The target was a DUF4139 domain-containing protein from an unclassified Chryseobacterium, or possibly one domain of it: MNDKANEKFFSSYQEKTFTYDLIIHNNKKEVITIDIKDQIPLSKDESIKIELLQSDNADVDKEKGFLSWNVKISPSETKKFRVSYKVRYPKDFSLSNLK

The starting design was an 85-residue minibinder: METYTLYIFRSRLPDGRVRIRVVVVQPDGRKVAKDVEFDPSDELAVRELTFEGFFDEVGLGVEVEVRADELLPFPDDDLEELVDE

The two are predicted to dock like this:
């Protein structure tokens, strides 16, 4: 009979959702093309899960932790991008300085 | 047509404040950066993050609208290395 490794059971988790807007305004007198790269959190800890809920059609680079939009912005035009992601983590785990 | 790249970095400082760093790569490859550091418990500062003084040279407005509980949950790590490559 093979010995079995003990598996630990997590009995409780916490979830927090983070939502924000990026607002980009073109103050130039010509159309510009802009590649916008906004940082999102990465986790290498298997007990922490990050789920992207809203990214307004961003390309996701999970290796570098960026959302990317490539857009054209007309003179005086404003573009708005909403990002929302959820973090699930063990209740006794400290997410550094959430307050 | 001119092409720009805009990086937005977000980190937590050891004293609990947040740093938002905006880096603009201009069409000629020049990089211009601006930092804002704020107390996330200050509701007005959180809501109205802008980099308007940044714009004379680059011609772009950047605003980051966040709420008090919408800040990045993780400690600062070596994310600035991504721009140096």
């Amino acid at each position: 009979m093979n010995d079995k490794a003990n598996e630990k059971f997590f009995s409780s988790y916490q979830e927090k959702t983070f939502t924000y807007d990026l607002i980009i305004h073109n103050n130039k007198k010509e159309v510009i093309t802009i590649d916008i790269k906004d940082q999102i959190p990465l986790s290498k800890d298997e007990s922490i899960k990050i789920e992207l809920l809203q990214s307004d059609n961003a390309d996701v680079d999970k290796e570098k932790g960026f959302l990317s939009w490539n857009v054209k912005i007309s003179p005086s035009e404003t573009k708005k991008f909403r990002v929302s992601y959820k973090v699930r983590y063990p209740k006794d785990f400290s997410l550094s300085n959430l307050k | 047509m001119e092409t720009y790249t805009l990086y937005i970095f977000r980190s937590r400082l050891p004293d609990g404040r947040v740093r938002i760093r905006v880096v603009v790569v201009q069409p000629d490859g020049r990089k211009v950066a601006k930092d804002v550091e704020f107390d996330p418990s200050d509701e007005l500062a959180v809501r109205e993050l802008t980099f308007e003084g940044f714009f004379d040279e680059v011609g772009l407005g950047v605003e980051v609208e966040v709420r008090a509980d919408e800040l990045l949950p993780f400690p600062d790590d070596d994310l600035e290395e991504l721009v140096d490559e």

The site consisted mainly of target strands. The binder's first strand paired, backbone to backbone, with target T33 to Q39, and its fifth strand ran along target D21 to H25. Between them, binder side chains met target Y20, L22, I24, I34 and I36. Every structure and binding change here came from a computer model's assessment of predicted interfaces, and none was measured.

## Candidate 1: position 74

We begin with F to W at binder position 74, a loop residue that rested against target P41. The mutation was predicted to be tolerated. W74 kept that contact, so the larger ring apparently added little, and the starting sequence remained the working design.

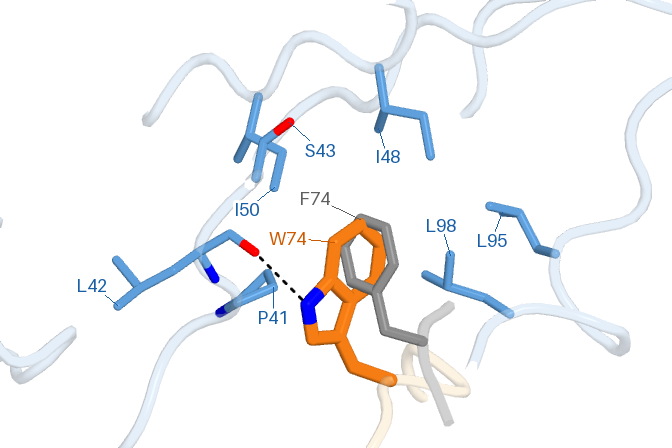
F to W at position 74 near target P41, L95 and L98, with the old side chain gray, the new one orange and target residues blue. Dashes in these pictures mark polar contacts in a single prediction; the text counts only contacts that most of the models share.

## Candidate 2: positions 4, 73 and 75

This candidate combined Y to H at position 4, P to F at 73 and P to E at 75. Y4 hydrogen-bonded to target K28 and lay against I32 and I34. P73 met target F18, P41, Y85 and L95, while P75 had no lasting partner.

Predicted affinity held steady, and nothing was carried forward. H4 kept only a backbone bond to target D35, F73 grazed L98, and E75 reached K99. New contacts elsewhere, with target I32 and Y20, may have offset the losses.

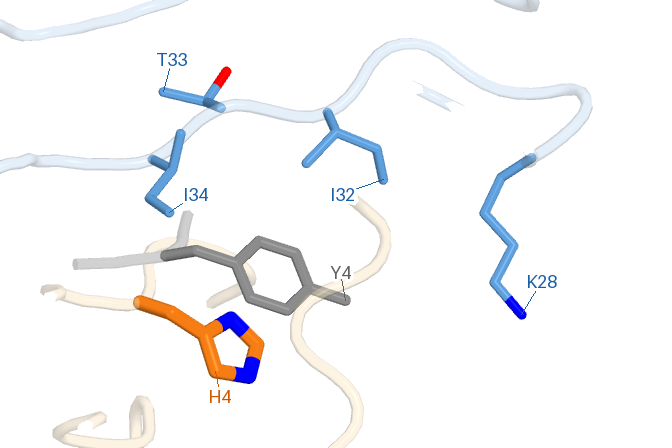
Y to H at position 4, beside target K28, I32, T33 and I34.

## Candidate 3: position 70

Next came E to R at position 70, in a loop leaning on target F18. The charge reversal was predicted to be harmless, but was not adopted. R70 only brushed F18, suggesting that the original contact contributed little.

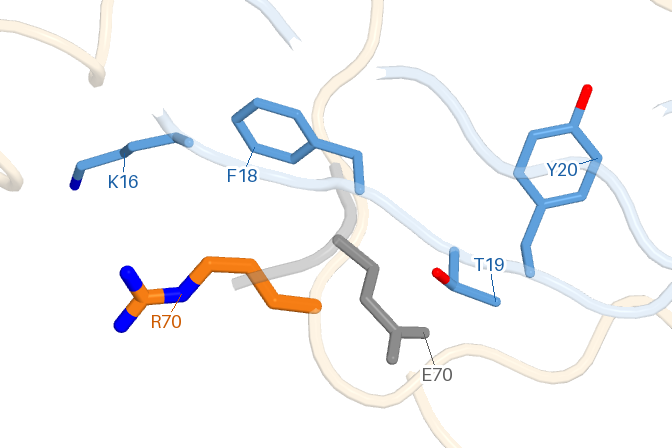
E to R at position 70, near target K16 and F18.

## Candidate 4: position 59

G to D at position 59 altered a loop residue whose backbone bonded to target N27. Predicted affinity was essentially unchanged, as was the working design. D59 lost that bond and skimmed target K28, without forming a salt bridge.

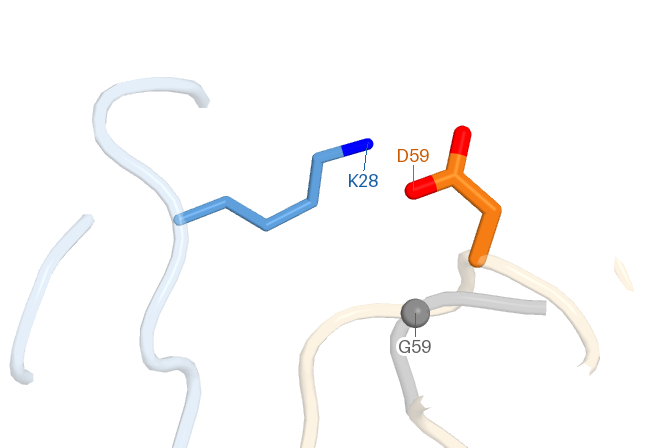
G to D at position 59 near target K28, with the old binder overlaid on the new pose.

## Candidate 5: positions 8, 14 and 67

The mutations were I to R at position 8, P to M at 14 and R to N at 67. I8, in the first strand, contacted target L22 and D38. P14 had no stable contact, and R67 grazed target T19.

The set was predicted to be tolerated, though it was not kept. R8 lay against target Y20 and formed a salt bridge with D38, both of which binder R10 gave up. One arginine seemed to stand in for another. M14 and N67 gained no partners.

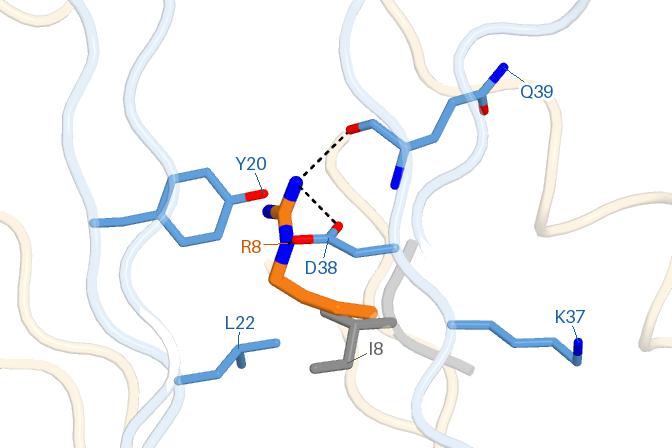
I to R at position 8, among target Y20, L22 and D38.

## Candidate 6: positions 6, 58 and 71

Here L became T at position 6, V became Q at 58 and L became I at 71. L6 nestled among target I24, I34 and I36, whereas V58 and L71 only brushed target K28 and F18, respectively.

This combination was predicted to be damaging and was dropped. T6 kept its backbone bonds, but its side chain reached only target I34. Q58 had no steady partner, and I71 still grazed target F18. A short, polar threonine probably covered the hydrophobic patch poorly, although it was not tested alone.

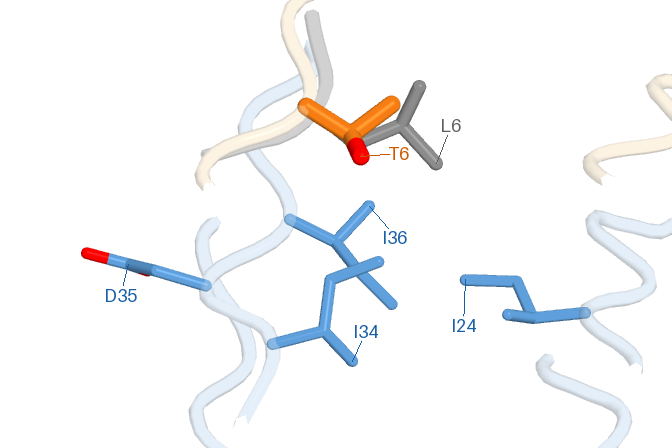
L to T at position 6, facing target I24, I34 and I36.

## Candidate 7: position 65

E to V at position 65 changed the fifth strand, where E65 made a backbone bond to target D21 and brought its own negative charge close to that aspartate.

Predicted affinity increased, and this became the working design. The backbone of V65 bonded to target I23 instead, suggesting that the strand had slid. Relief of charge repulsion and valine's preference for strands might both have helped in this setting.

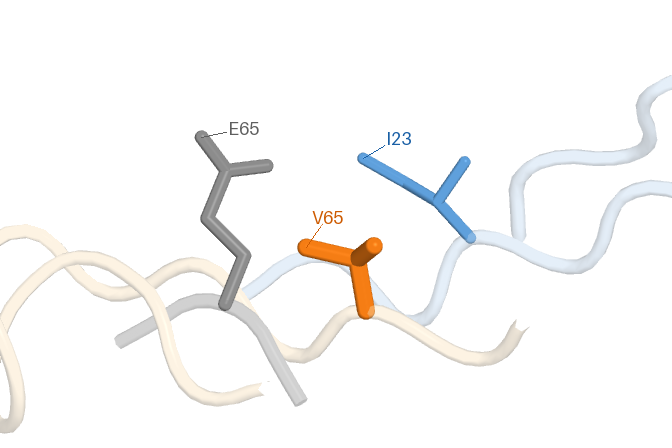
E to V at position 65 near target I23, with the old binder overlaid on the new pose.

## Candidate 8: positions 7, 62 and 66

With V65 in place, this candidate added Y to F at position 7, V to I at 62 and V to Q at 66. Y7 lay against target K37 and F66, V62 against target I24, and V66 against target L22.

The trio was predicted to be advantageous, and all were carried forward. F7 retained target K37, while I62 grazed I23 and Q66 grazed T19 and Y20. The pose shifted, rearranging the fifth strand's pairing and giving binder E2 and Y4 contacts with target E30, T33 and K28. The mutated side chains themselves touched less, so the benefit may have come from overall seating, with no single mutation shown to be responsible.

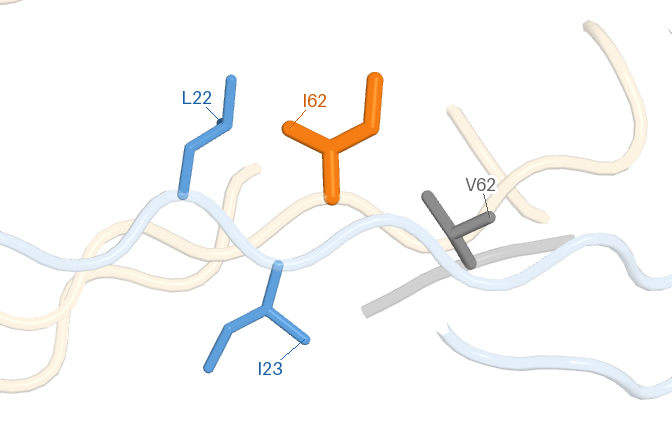
V to I at position 62 near target L22 and I23, with the old binder overlaid on the new pose.

## Candidate 9: positions 7, 66 and 68

Then came F to E at position 7, Q to N at 66 and A to Q at 68. F7 rested on target K37, Q66 skimmed target T19 and Y20, and A68 had no regular partner.

Predicted affinity decreased, so the mutations were discarded. E7 still met target K37, without a salt bridge, and N66 behaved like Q66. Q68 gained contact with target F18 and a hydrogen bond to the T19 backbone. Meanwhile binder E2 and T5 lost packing, so a loosened first strand may have outweighed those gains.

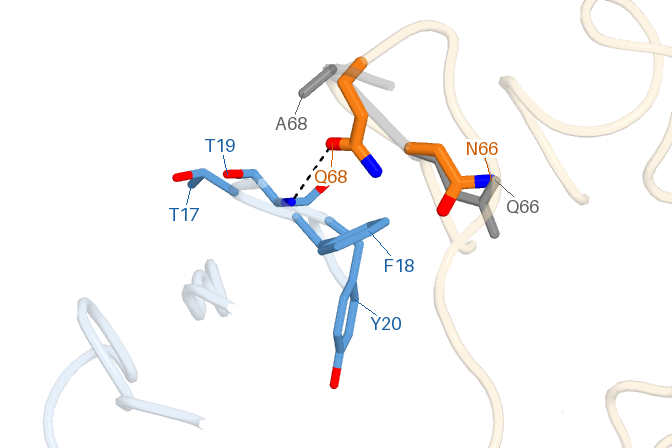
A to Q at position 68 and Q to N at 66, beside target F18, T19 and Y20.

## Candidate 10: positions 6, 55 and 61

This candidate carried L to D at position 6, F to T at 55 and G to W at 61. L6 covered target I24, I34 and I36, the helix residue F55 touched target N27, and G61 paired with the backbone of target H25.

The set was predicted to be severely harmful and was rejected. The model could not place the binder reliably, leaving no new contacts to interpret. Burying a charge among isoleucines is a plausible cause, as is crowding the paired strand with tryptophan.

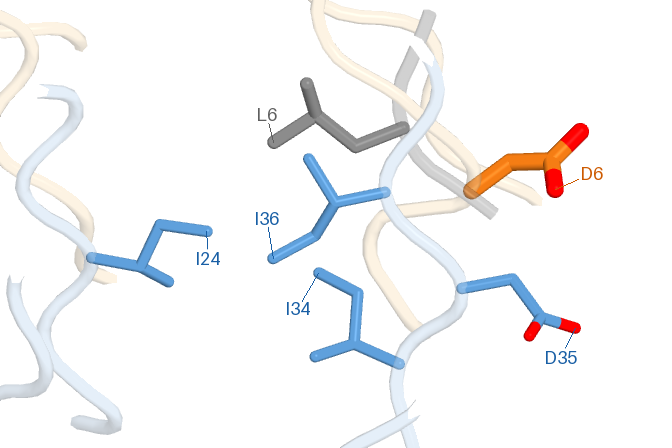
L to D at position 6 near target I24, I34 and I36, with the variant overlaid on the earlier pose.

## Candidate 11: position 3

T to E at position 3 replaced a first-strand residue lying against target T33. The model predicted it to be harmless, and the working design stood. E3 preserved the contact, while binder Y4 lost its hydrogen bond to target K28 at no evident cost.

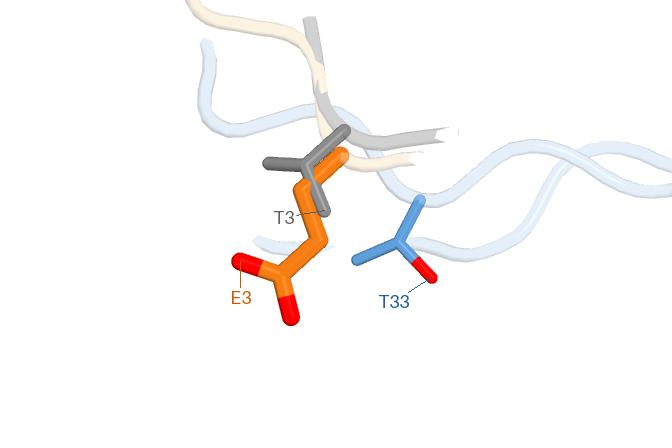
T to E at position 3, beside target T33.

## Candidate 12: positions 60, 66 and 74

Here the mutations were L to E at position 60, Q to V at 66 and F to Y at 74. All the old contacts were light: L60 with target H25, N26, I32 and I34, Q66 with T19 and Y20, and F74 with P41, L98 and K99.

Together they were predicted to be damaging, and none was kept. E60 formed a salt bridge with target K28 and V66 regained target L22, but Y74 had no steady partner. The pose moved, with binder G61 bonding to target N27 instead of H25. The new charge pairing may have come at the price of a poorer overall fit.

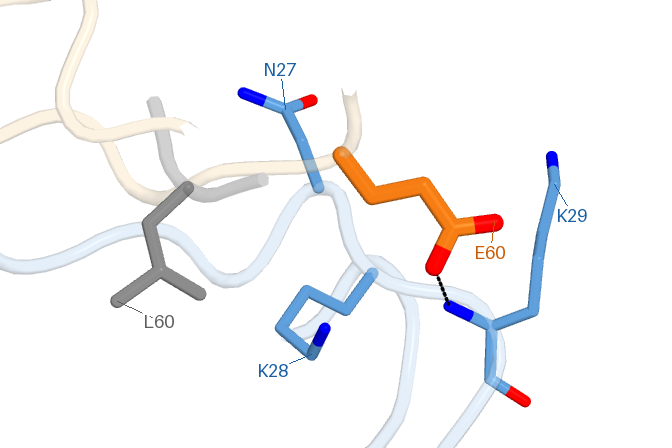
L to E at position 60 near target N27, K28 and K29, with the old binder overlaid on the new pose.

## Candidate 13: positions 67, 72 and 76

R to L at position 67 came with L to V at 72 and D to H at 76. In the working design, R67 formed a salt bridge with target D21, despite the nearby positive charge of target R82. L72 leaned on target F18, and D76 brushed Q39.

A decrease in predicted affinity ruled this candidate out. L67 lay against target T19 and R82, V72 hardly reached F18, and H76 gained contacts from Q39 to P41. Losing the salt bridge and loosening the F18 contact could each have contributed.

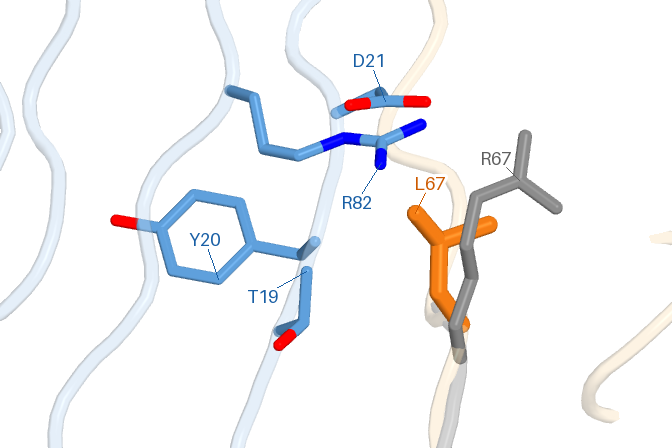
R to L at position 67, near target T19, D21 and R82.

## Candidate 14: position 65

V to E at position 65 restored the original residue, at a point where V65 was bonded to the backbone of target D21. The reversal was predicted to be tolerated, and valine stayed. E65 kept the bond and lay against target I23, with its charge again near D21. Valine's earlier benefit therefore seemed to depend on the surrounding sequence or pose, and charge repulsion alone could not explain it.

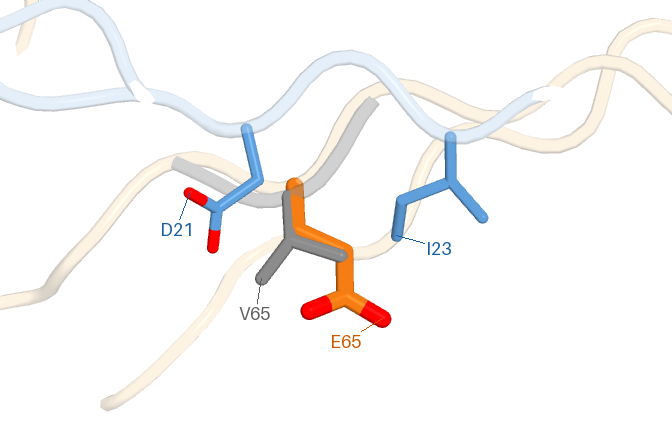
V to E at position 65, beside target D21 and I23.

## Candidate 15: positions 3, 10 and 12

This candidate joined T to M at position 3, R to K at 10 and R to E at 12. T3 touched target T33, R10 lay against target Y20 and formed a salt bridge with D38, and R12 grazed target S96.

Predicted affinity stayed level, leaving the working design in place. M3 kept its contact and E12 had none that lasted. K10 preserved the salt bridge and hydrogen-bonded to target Y20, suggesting that either long, positive side chain could serve.

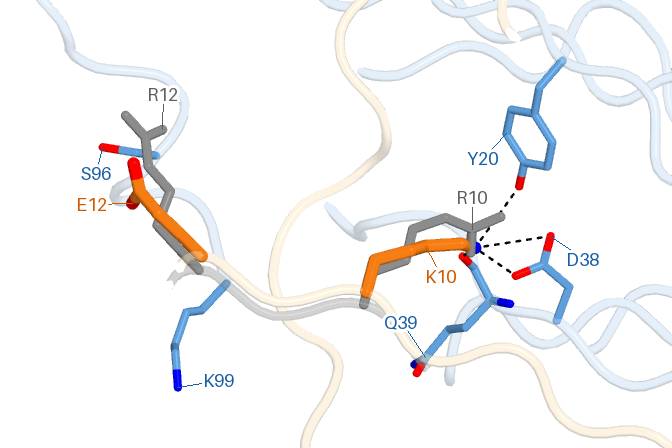
R to K at position 10 and R to E at 12, near target Y20, D38, Q39 and S96.

## Candidate 16: position 55

F to T at position 55 now appeared alone, replacing the ring that touched target N27. It was predicted to be harmless and was not taken up. T55 kept the contact and added a hydrogen bond. That pointed to D6, W61 or their combination with the other mutations as the trouble in candidate 10.

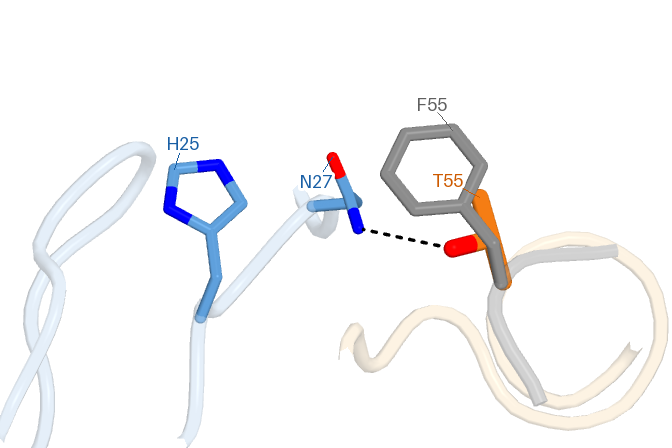
F to T at position 55, near target H25 and N27.

## Candidate 17: positions 59, 64 and 65

The mutations here were G to R at position 59, V to T at 64 and V to L at 65. The backbones of G59 and V65 bonded to target N27 and D21, respectively, and V64 skimmed target Y20 to L22.

Predicted affinity decreased sharply, and the set was abandoned. The pose shifted: R59 paired with target H25, L65 paired with T19, and T64 grazed T19 and Y20. The fifth strand had slipped by two residues, probably into a less favorable alignment, though which mutation drove this was unresolved.

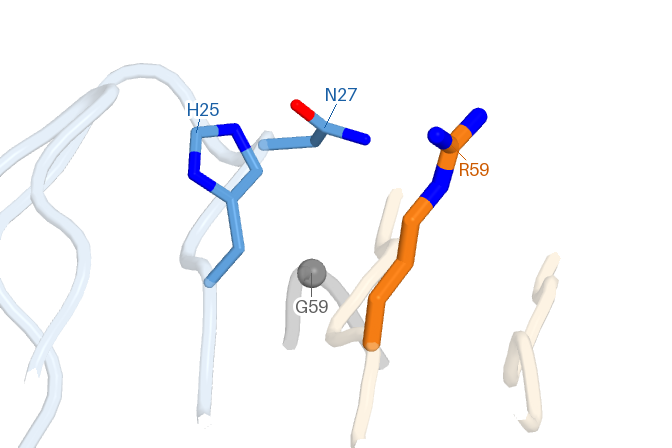
G to R at position 59 near target H25 and N27, with the old binder overlaid on the new pose.

## The final design

The best design was candidate 8, carrying F7, I62, V65 and Q66. Its interface was modelled with confidence, and its predicted affinity was far above that of the start.

Its sequence was: METYTLFIFRSRLPDGRVRIRVVVVQPDGRKVAKDVEFDPSDELAVRELTFEGFFDEVGLGIEVVQRADELLPFPDDDLEELVDE

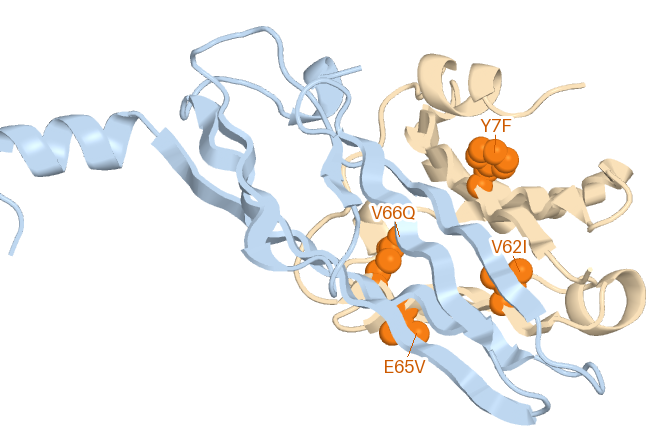
The final complex, with the target pale blue, the binder pale orange and side chains that differ from the start as orange spheres.

The predictions favored a binder that paired with both target strands: binder positions 2 to 8 along target T33 to K37, and binder 59, 61, 63, 65 and 67 opposite target N27, H25, I23, D21 and T19. Among side chains, they favored a hydrophobic leucine at binder position 6 for target I24, I34 and I36, an aromatic at 7 against target K37, and a long, positive residue at 8 or 10 for target D38. Arginine at 67, facing target D21, and leucine at 72, against target F18, also appeared worth keeping. Binder positions 3, 55 and 70 accepted quite different chemistry.

The predictions disfavored combinations that put a small polar or charged residue at position 6, added bulk at 61, or displaced the fifth strand from its final alignment. These warnings came from grouped mutations, and in several such groups a new salt bridge or hydrogen bond was not enough to prevent a fall in predicted affinity.